# Reading the interface of a minibinder for a Knr4/Smi1-like protein

The target was a Knr4/Smi1-like domain-containing protein from Bacilli, possibly a single domain of it.

Target sequence: MEERVYYFKSLERPISNLELSEIEKKINVILPEDYKEFLLKVNVGIPKEQYLSFFIDDLNEEVILGTMLGISENKNFSLTDWNSEYQIELPYDSFVFGTEYGGGLFVMIVSGEDRGIYFWDHTFIFDQSSVDSNVYFLADNFTNFIENLYISEP

Starting minibinder, 91 residues: EELDLEKVFGKLGYIRKNKYKLDPDDVEEFLDDLEERLDDYEDDVEDNKDDEDEDDKEEILRDLKQVKHLLKIAQIFVVMVRDYRERRRRR

Predicted complex (target, then binder):
Amino acid sequence: MEERVYYFKSLERPISNLELSEIEKKINVILPEDYKEFLLKVNVGIPKEQYLSFFIDDLNEEVILGTMLGISENKNFSLTDWNSEYQIELPYDSFVFGTEYGGGLFVMIVSGEDRGIYFWDHTFIFDQSSVDSNVYFLADNFTNFIENLYISEP
Amino acid sequence: EELDLEKVFGKLGYIRKNKYKLDPDDVEEFLDDLEERLDDYEDDVEDNKDDEDEDDKEEILRDLKQVKHLLKIAQIFVVMVRDYRERRRRR
């Protein structure tokens, strides 16, 4: 994970452990330790030089990371604002932690049988929002997700 | 004021596909105006008590949520494009 952190430019100031605890209360989730470590180092992050991609085996396609969410006055980069918007649609004990270039969302389920990192394809065209779930498993944990990101060309 | 949400969805898709070719200042101005217009339209839909069909109202509000989601993604692109162009100009 340390080597992949250098792929990100931080858009916000560093945050404290107190601020992390406040996020956990607001989104009602206990954050995994590896994800908290990333938040303390990066907070809000975008790719530095290149596009960062994740290959989704179940789709045989790649998706492109947009932004890693954090603490920000800009609602578009804010963990709490995004999760407030999507709380009712999310599985129990989960939260949105990042955005995808095409409009999808990166979601973490932190407990239970379905624990893991997922991509939620939220780029429905009109009148297709009633189709089956567009949720794809990516990784067992945040560290594995980050380590499987790779630099791509647009 | 009524918005054609299908047209708005199409315009946001065009911005997403062409973000590095567009002027980020022009895009930001458009997105800010659109956000205000979407909020006004949402208020109009929510305030219409004479609407007989709550299912139609719920469908419009659901479509508005989807369009607002894509608006937020497009606003993020403005930040990314500005950062990308600043770095390239300094090389």
């Amino acid at each position: 994970m340390e080597e992949r952190v250098y792929y990100f430019k931080s858009l916000e100031r560093p945050i404290s452990n107190l601020e992390l605890s406040e996020i956990e209360k607001k989104i009602n989730v206990i954050l995994p330790e590896d994800y908290k470590e990333f938040l303390l180092k990066v907070n809000v992050g975008i790719p530095k030089e290149q596009y960062l991609s994740f290959f989704i085996d179940d789709l045989n396609e790649e998706v492109i990371l947009g932004t890693m969410l954090g603490i920000s006055e800009n609602k578009n980069f804010s963990l709490t604002d995004w999760n407030s918007e999507y709380q009712i649609e999310l599985p129990y004990d989960s939260f949105v932690f990042g955005t995808e270039y095409g409009g999808g969302l990166f979601v973490m389920i932190v407990s239970g049988e379905d624990r893991g990192i997922y991509f939620w394809d939220h780029t429905f065209i009109f009148d297709q929002s009633s189709v089956d779930s567009n949720v794809y498993f990516l990784a067992d944990n945040f560290t594995n997700f980050i380590e499987n990101l790779y630099i791509s060309e647009p | 004021e009524e918005l054609d949400l299908e047209k708005v969805f199409g315009k946001l898709g065009y911005i997403r596909k062409n973000k590095y070719k567009l002027d980020p200042d022009d895009v930001e101005e458009f997105l800010d105006d659109l956000e205000e217009r979407l909020d006004d339209y949402e208020d109009d839909v929510e305030d219409n008590k004479d609407d007989e069909d709550e299912d139609d109202k719920e469908e419009i509000l659901r479509d508005l949520k989807q369009v607002k989601h894509l608006l937020k993604i497009a606003q993020i692109f403005v930040v990314m494009v500005r950062d990308y162009r600043e770095r390239r100009r300094r090389r």

The target's site combined a helical stretch (D81 to E89), strands (including I46, T67 and T99) and loops (including K75 to F77, Y101 and F126). All structures and outcomes here were computed, and none was measured in an assay.

Each mutant was compared with the baseline, the best design up to that point. Mutated positions always belong to the binder.

## 1. E6→D, Q66→D and M80→F

The first mutant changed E6 in helix 1, and Q66 and M80 in helix 3. The starting design had no reliable docked position, so their partners were unknown. The mutant ranked worse. It had no settled pose either, leaving no contacts to explain why.

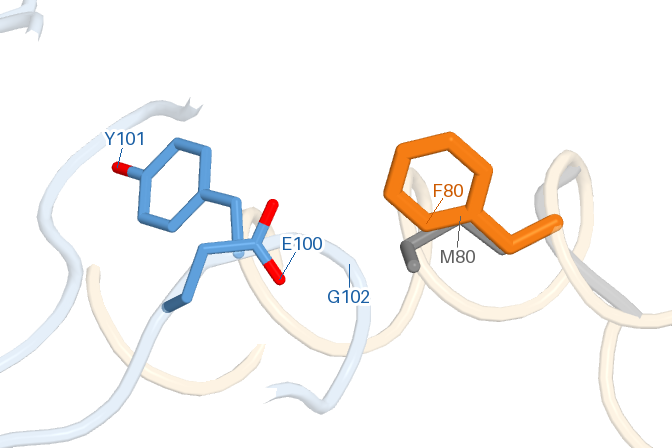
M80→F near target E100, Y101 and G102, designs superimposed, with old side chains gray, new ones orange and target residues blue. In every panel, a dashed line is a polar contact in that particular model; the text follows the consensus of the predictions, so the two can differ.

## 2. V79→S

V79, in helix 3 and also without a known partner, became a small polar serine. The predicted effect was negative. With the binder's placement still uncertain, the cause was unclear.

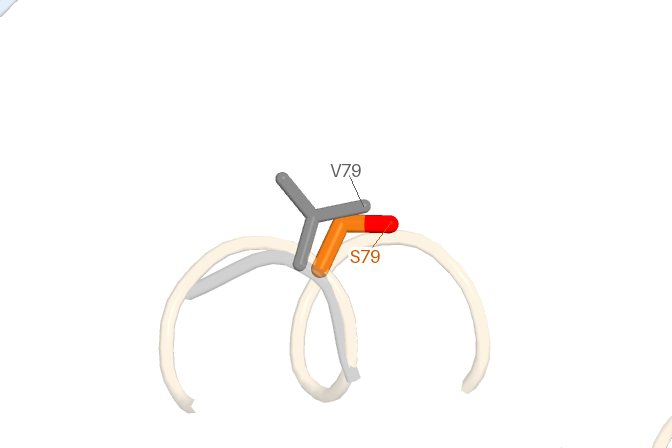
V79→S, designs superimposed, with no target residue close enough to draw.

## 3. F77→Q

Nearby in helix 3, F77 traded its aromatic ring for an amide. This was predicted to improve binding greatly, and the mutant became the baseline. The binder now had a defined pose, with Q77 resting against target Y101 and hydrogen bonding to its backbone. Glutamine probably helped by satisfying a backbone group that a phenyl ring could not.

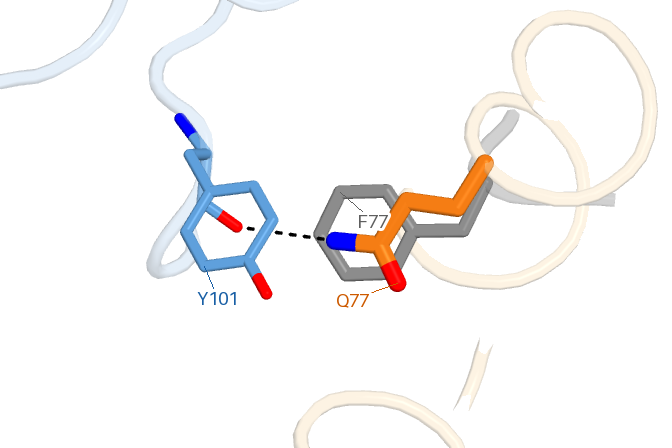
F77→Q beside target Y101.

## 4. I73→K

I73, in helix 3, lay against target W82, T99 and G103. Lysine here was predicted to be strongly deleterious. The pose became uncertain, plausibly because a charge had been pushed into a snug, largely nonpolar spot.

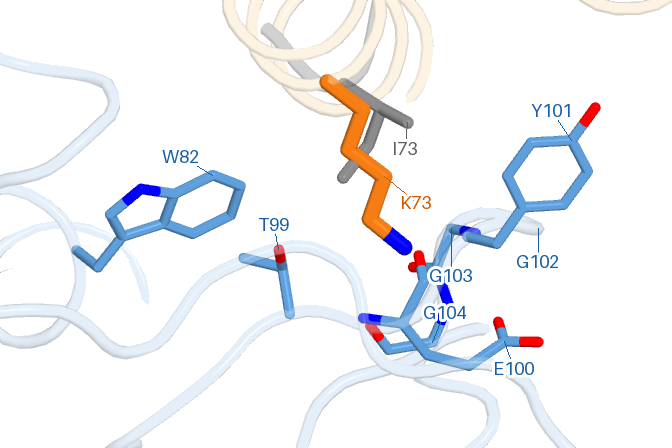
I73→K overlaid on the baseline pose, among target W82, T99 and G103.

## 5. I76→A, V79→L and R87→A

In helix 3, I76 touched target T67, N76 and F77, V79 touched target F77, and R87 leaned on target K48 and hydrogen bonded to its backbone. The mutant ranked far worse and could not be placed with confidence. The alanines may have removed useful packing, or leucine may have crowded its neighbors, but the effects could not be separated.

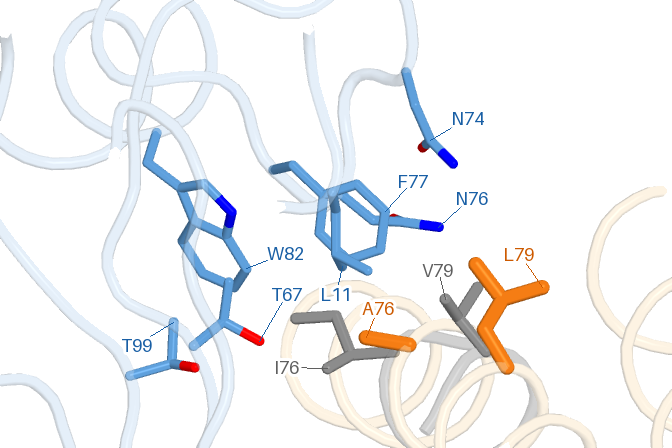
I76→A and V79→L near target T67, N76 and F77.

## 6. E35→F

E35, in helix 2, formed a salt bridge with target K75. Phenylalanine was predicted to impair binding. F35 found no steady partner. Binder K65 gained a hydrogen bond to the backbone of target E85, but binder Y20 and Y84 lost their packing on target Q50, as did binder M80 on target I46. Removing the charge pair may have let the whole binder shift.

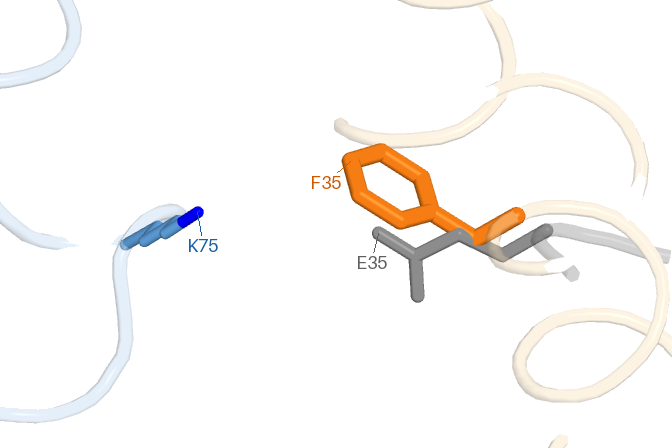
E35→F beside target K75.

## 7. K19→L, E35→K and I76→F

K19, in helix 1, packed against target Y101 and hydrogen bonded to it. E35 paired with target K75, and I76 sat against target T67, N76 and F77. The predicted effect was strongly negative, and no dependable pose remained. Repulsion between binder K35 and target K75, a lost hydrogen bond and an oversized ring were all possible causes.

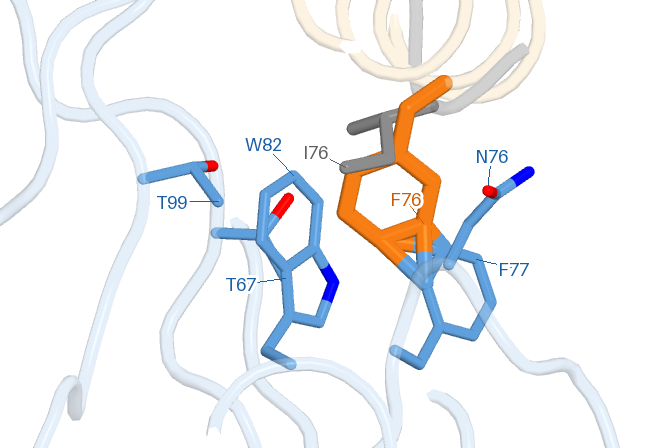
I76→F near target T67, N76 and F77.

## 8. K65→R

K65, in helix 3, lay along target E85 and Y86 and formed a salt bridge with E89. The arginine mutant ranked better and took over as the baseline. R65 bridged to both target E85 and E89, hydrogen bonded to the E85 backbone and stayed against Y86. Its broad guanidinium group seemed better able to span these glutamates than lysine's single amine.

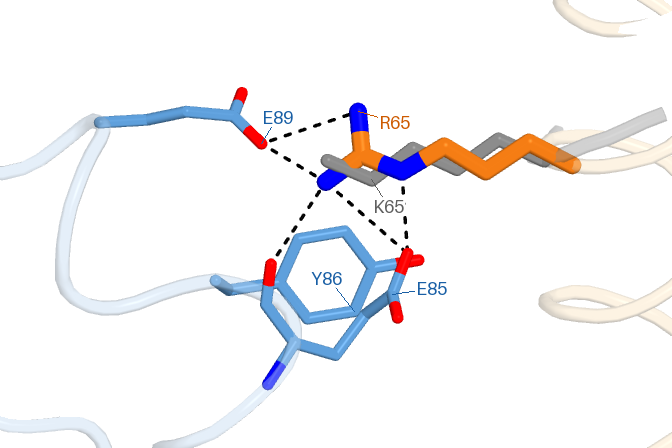
K65→R with target E85, Y86 and E89.

## 9. Y20→N, H69→N and K72→H

Y20, in helix 1, touched target Q50. In helix 3, H69 nestled among target W82, Y86, L105 and H122, hydrogen bonding to Y86 and the G103 backbone. K72 touched target N76 and W82, hydrogen bonding to N76 and the K75 backbone.

The combination was predicted to impair binding severely, and the pose was no longer trustworthy. The shorter replacements may have fallen short of these partners, though none could be blamed individually.

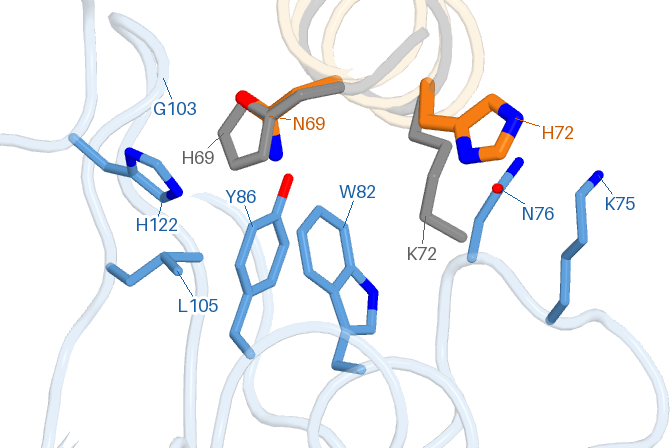
H69→N and K72→H overlaid on the baseline pose, near target N76, W82 and Y86.

## 10. L70→Q

L70, in helix 3, only grazed target G102 and G103. Glutamine was predicted to be neutral, so leucine stayed. Q70 hydrogen bonded to the backbone of target G102, a gain perhaps offset by the cost of stripping water from the amide.

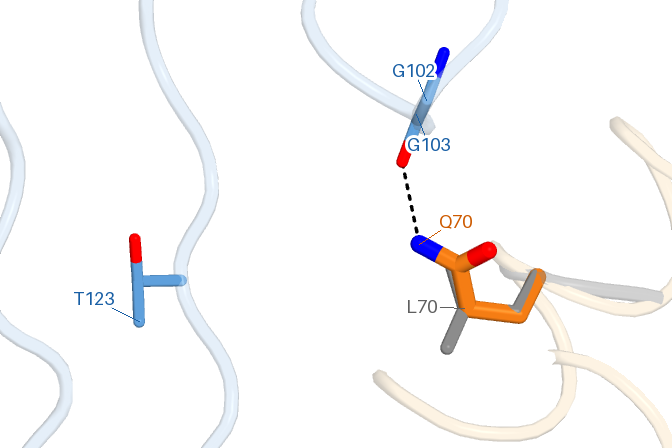
L70→Q near target G102 and G103.

## 11. K72→Q

This mutant changed only K72, the partner of target K75, N76 and W82. It ranked far worse, with no clear pose. Since glutamine can also donate hydrogen bonds, the position likely needed lysine's positive charge, its reach, or both.

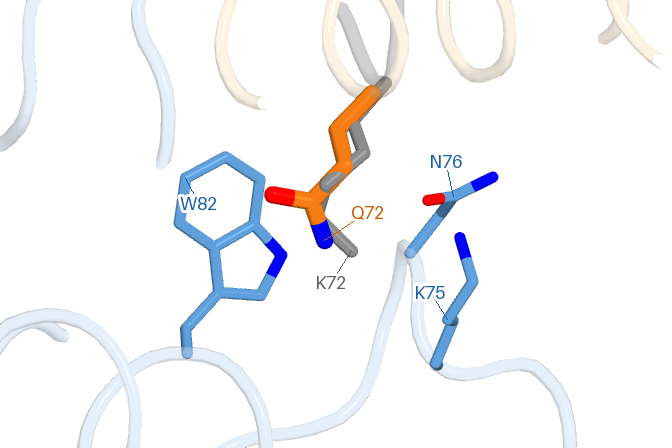
K72→Q with target K75, N76 and W82.

## 12. D63→F, I73→N and Q75→T

Along helix 3, D63 touched target F126, I73 packed against target W82, T99 and G103, and Q75 hydrogen bonded to target N76. Together, the mutations were predicted to be highly deleterious, and the docking became unreliable. A polar residue at 73 was a reasonable suspect after mutant 4, but the other changes could have contributed.

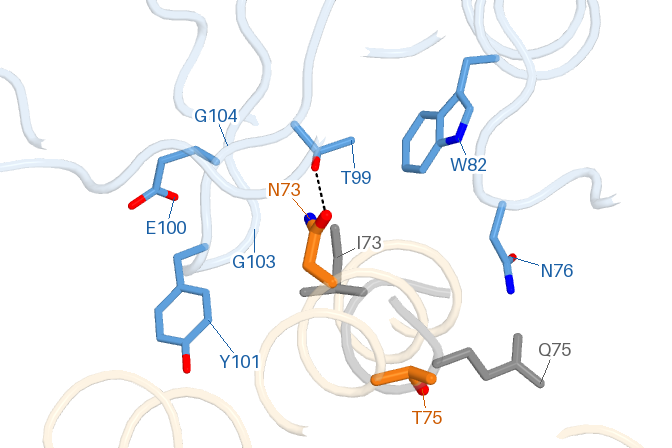
I73→N and Q75→T near target N76, W82 and T99.

## 13. K72→R

K72, still against target N76 and W82 and bonded to the K75 backbone, became arginine. The predicted effect was positive, and this became the baseline. R72 kept lysine's interactions, packed on target K75 and added a salt bridge with target D81. Considered alongside glutamine and histidine, this suggested a preference for a long, positive side chain.

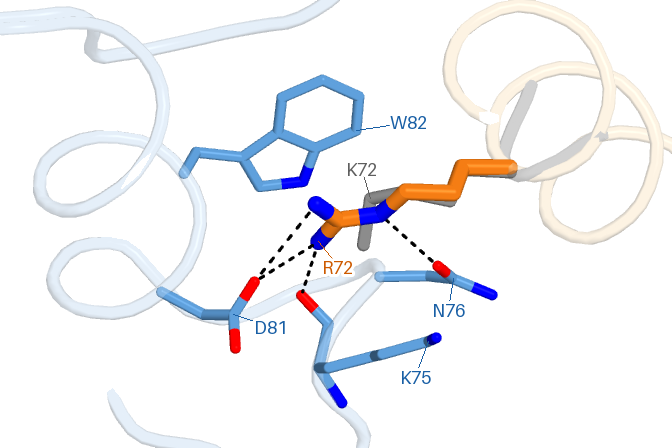
K72→R with target K75, N76, D81 and W82.

## 14. E6→R, G13→F and D63→N

In helix 1, E6 brushed target F126 and G13 had no steady contact. Neither did D63 in this baseline. The mutant ranked worse. Yet R6 packed on target F126 and paired with D127, N63 touched target F124 and F126, and binder R16 gained a hydrogen bond to the target G102 backbone. F13 found no lasting partner. These contacts did not explain the decline.

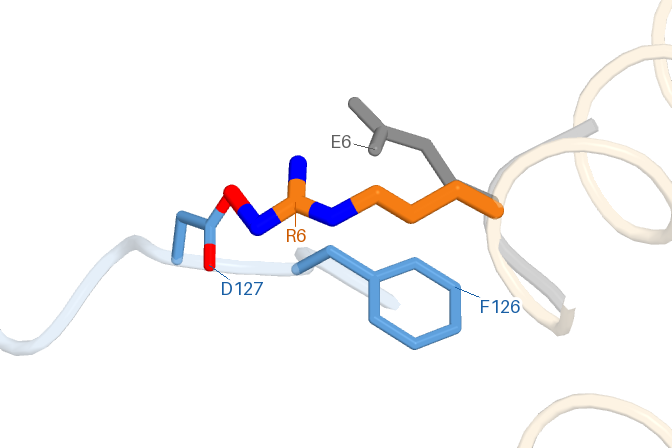
E6→R near target F126 and D127.

## 15. Y20→W, L70→M and M80→I

Y20 rested on target Q50, L70 skimmed target G102, G103 and F124, and M80 lay against target I46, P47 and G66. The set was predicted to be beneficial and was carried forward.

W20 kept target Q50 and added a hydrogen bond to Y51, M70 packed on target G103, and I80 retained target I46 and G66. Elsewhere, binder Y84 reached target E49, while binder R87 came close to the like-charged target K9. A closer overall fit may have been responsible, but no mutation was tested alone.

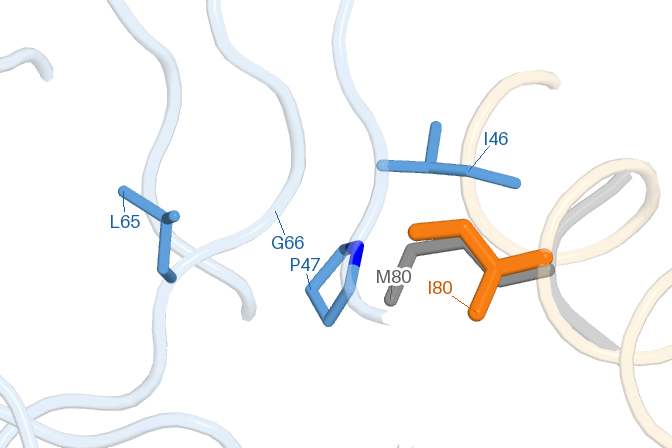
M80→I near target I46, P47 and G66.

## 16. F9→M, D63→N and Q66→A

F9, in helix 1, and D63 both touched target F126, while Q66 touched target F124. The mutant ranked about the same, and the baseline stood. M9 only grazed target F124, N63 had no steady partner, and A66 still packed on F124. Binder V79 gained target L11, while binder Y84 lost its hydrogen bond to target Q50. This edge of the interface appeared tolerant.

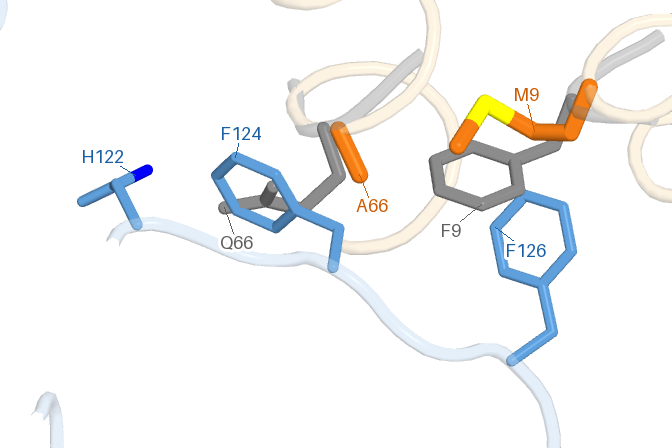
F9→M and Q66→A near target H122, F124 and F126.

## 17. Q66→A

Here Q66, the neighbor of target F124, was shortened alone. The predicted effect was neutral, and the mutation was not kept. A66 still touched target F124, as binder H69 now did too, suggesting that glutamine's amide contributed little.

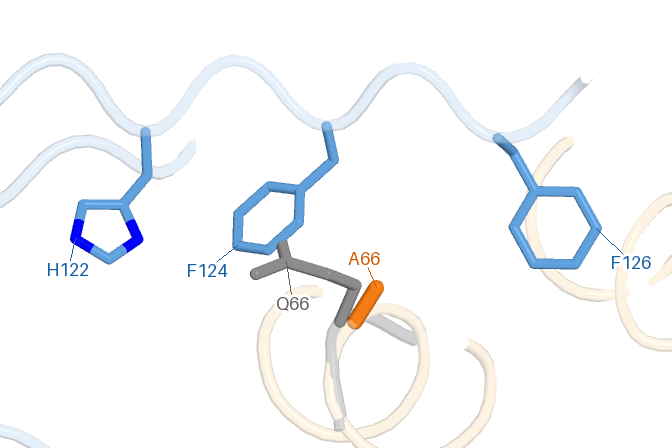
Q66→A near target H122, F124 and F126.

## What this target wants from a binder

The best design was mutant 15, which carried Y20→W, K65→R, L70→M, K72→R, F77→Q and M80→I. It ranked far better than the start, with a confidently modelled interface.

Final sequence: EELDLEKVFGKLGYIRKNKWKLDPDDVEEFLDDLEERLDDYEDDVEDNKDDEDEDDKEEILRDLRQVKHMLRIAQIQVVIVRDYRERRRRR

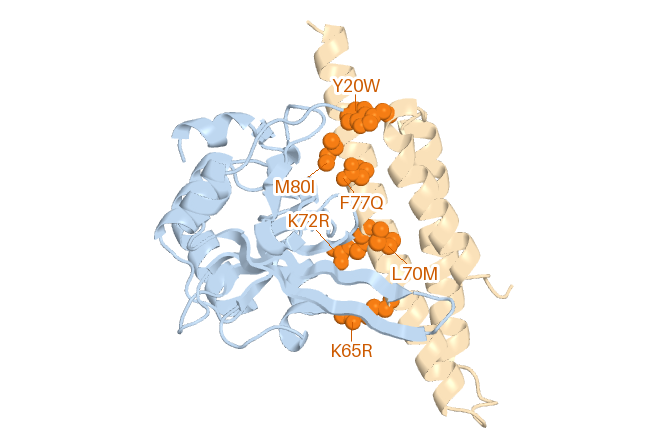
The final complex, with the target pale blue, the binder pale orange and side chains that differ from the start as orange spheres.

Helix 3 carried most of the interface. The predictions favored glutamine at 77 beside target Y101, although its backbone hydrogen bond was absent from the final model. They also favored arginine at 65, facing target E85 and E89, and at 72, reaching target D81, plus nonpolar isoleucine at 73 against target T99 and G103. In helix 2, they preferred an acid at 35 opposite target K75.

The predicted value of W20, M70 and I80 was established only as a group. Binder H69 and I76 were well packed and looked worth keeping, but were changed only alongside other residues. Position 66 tolerated alanine, and 70 tolerated glutamine.

The predictions argued against a charged or polar residue at 73, a shorter, uncharged one at 72, phenylalanine at 77, and breaking the salt bridge at 35. Extra contacts around target F124 and F126 brought no predicted gain in the mutants that made them.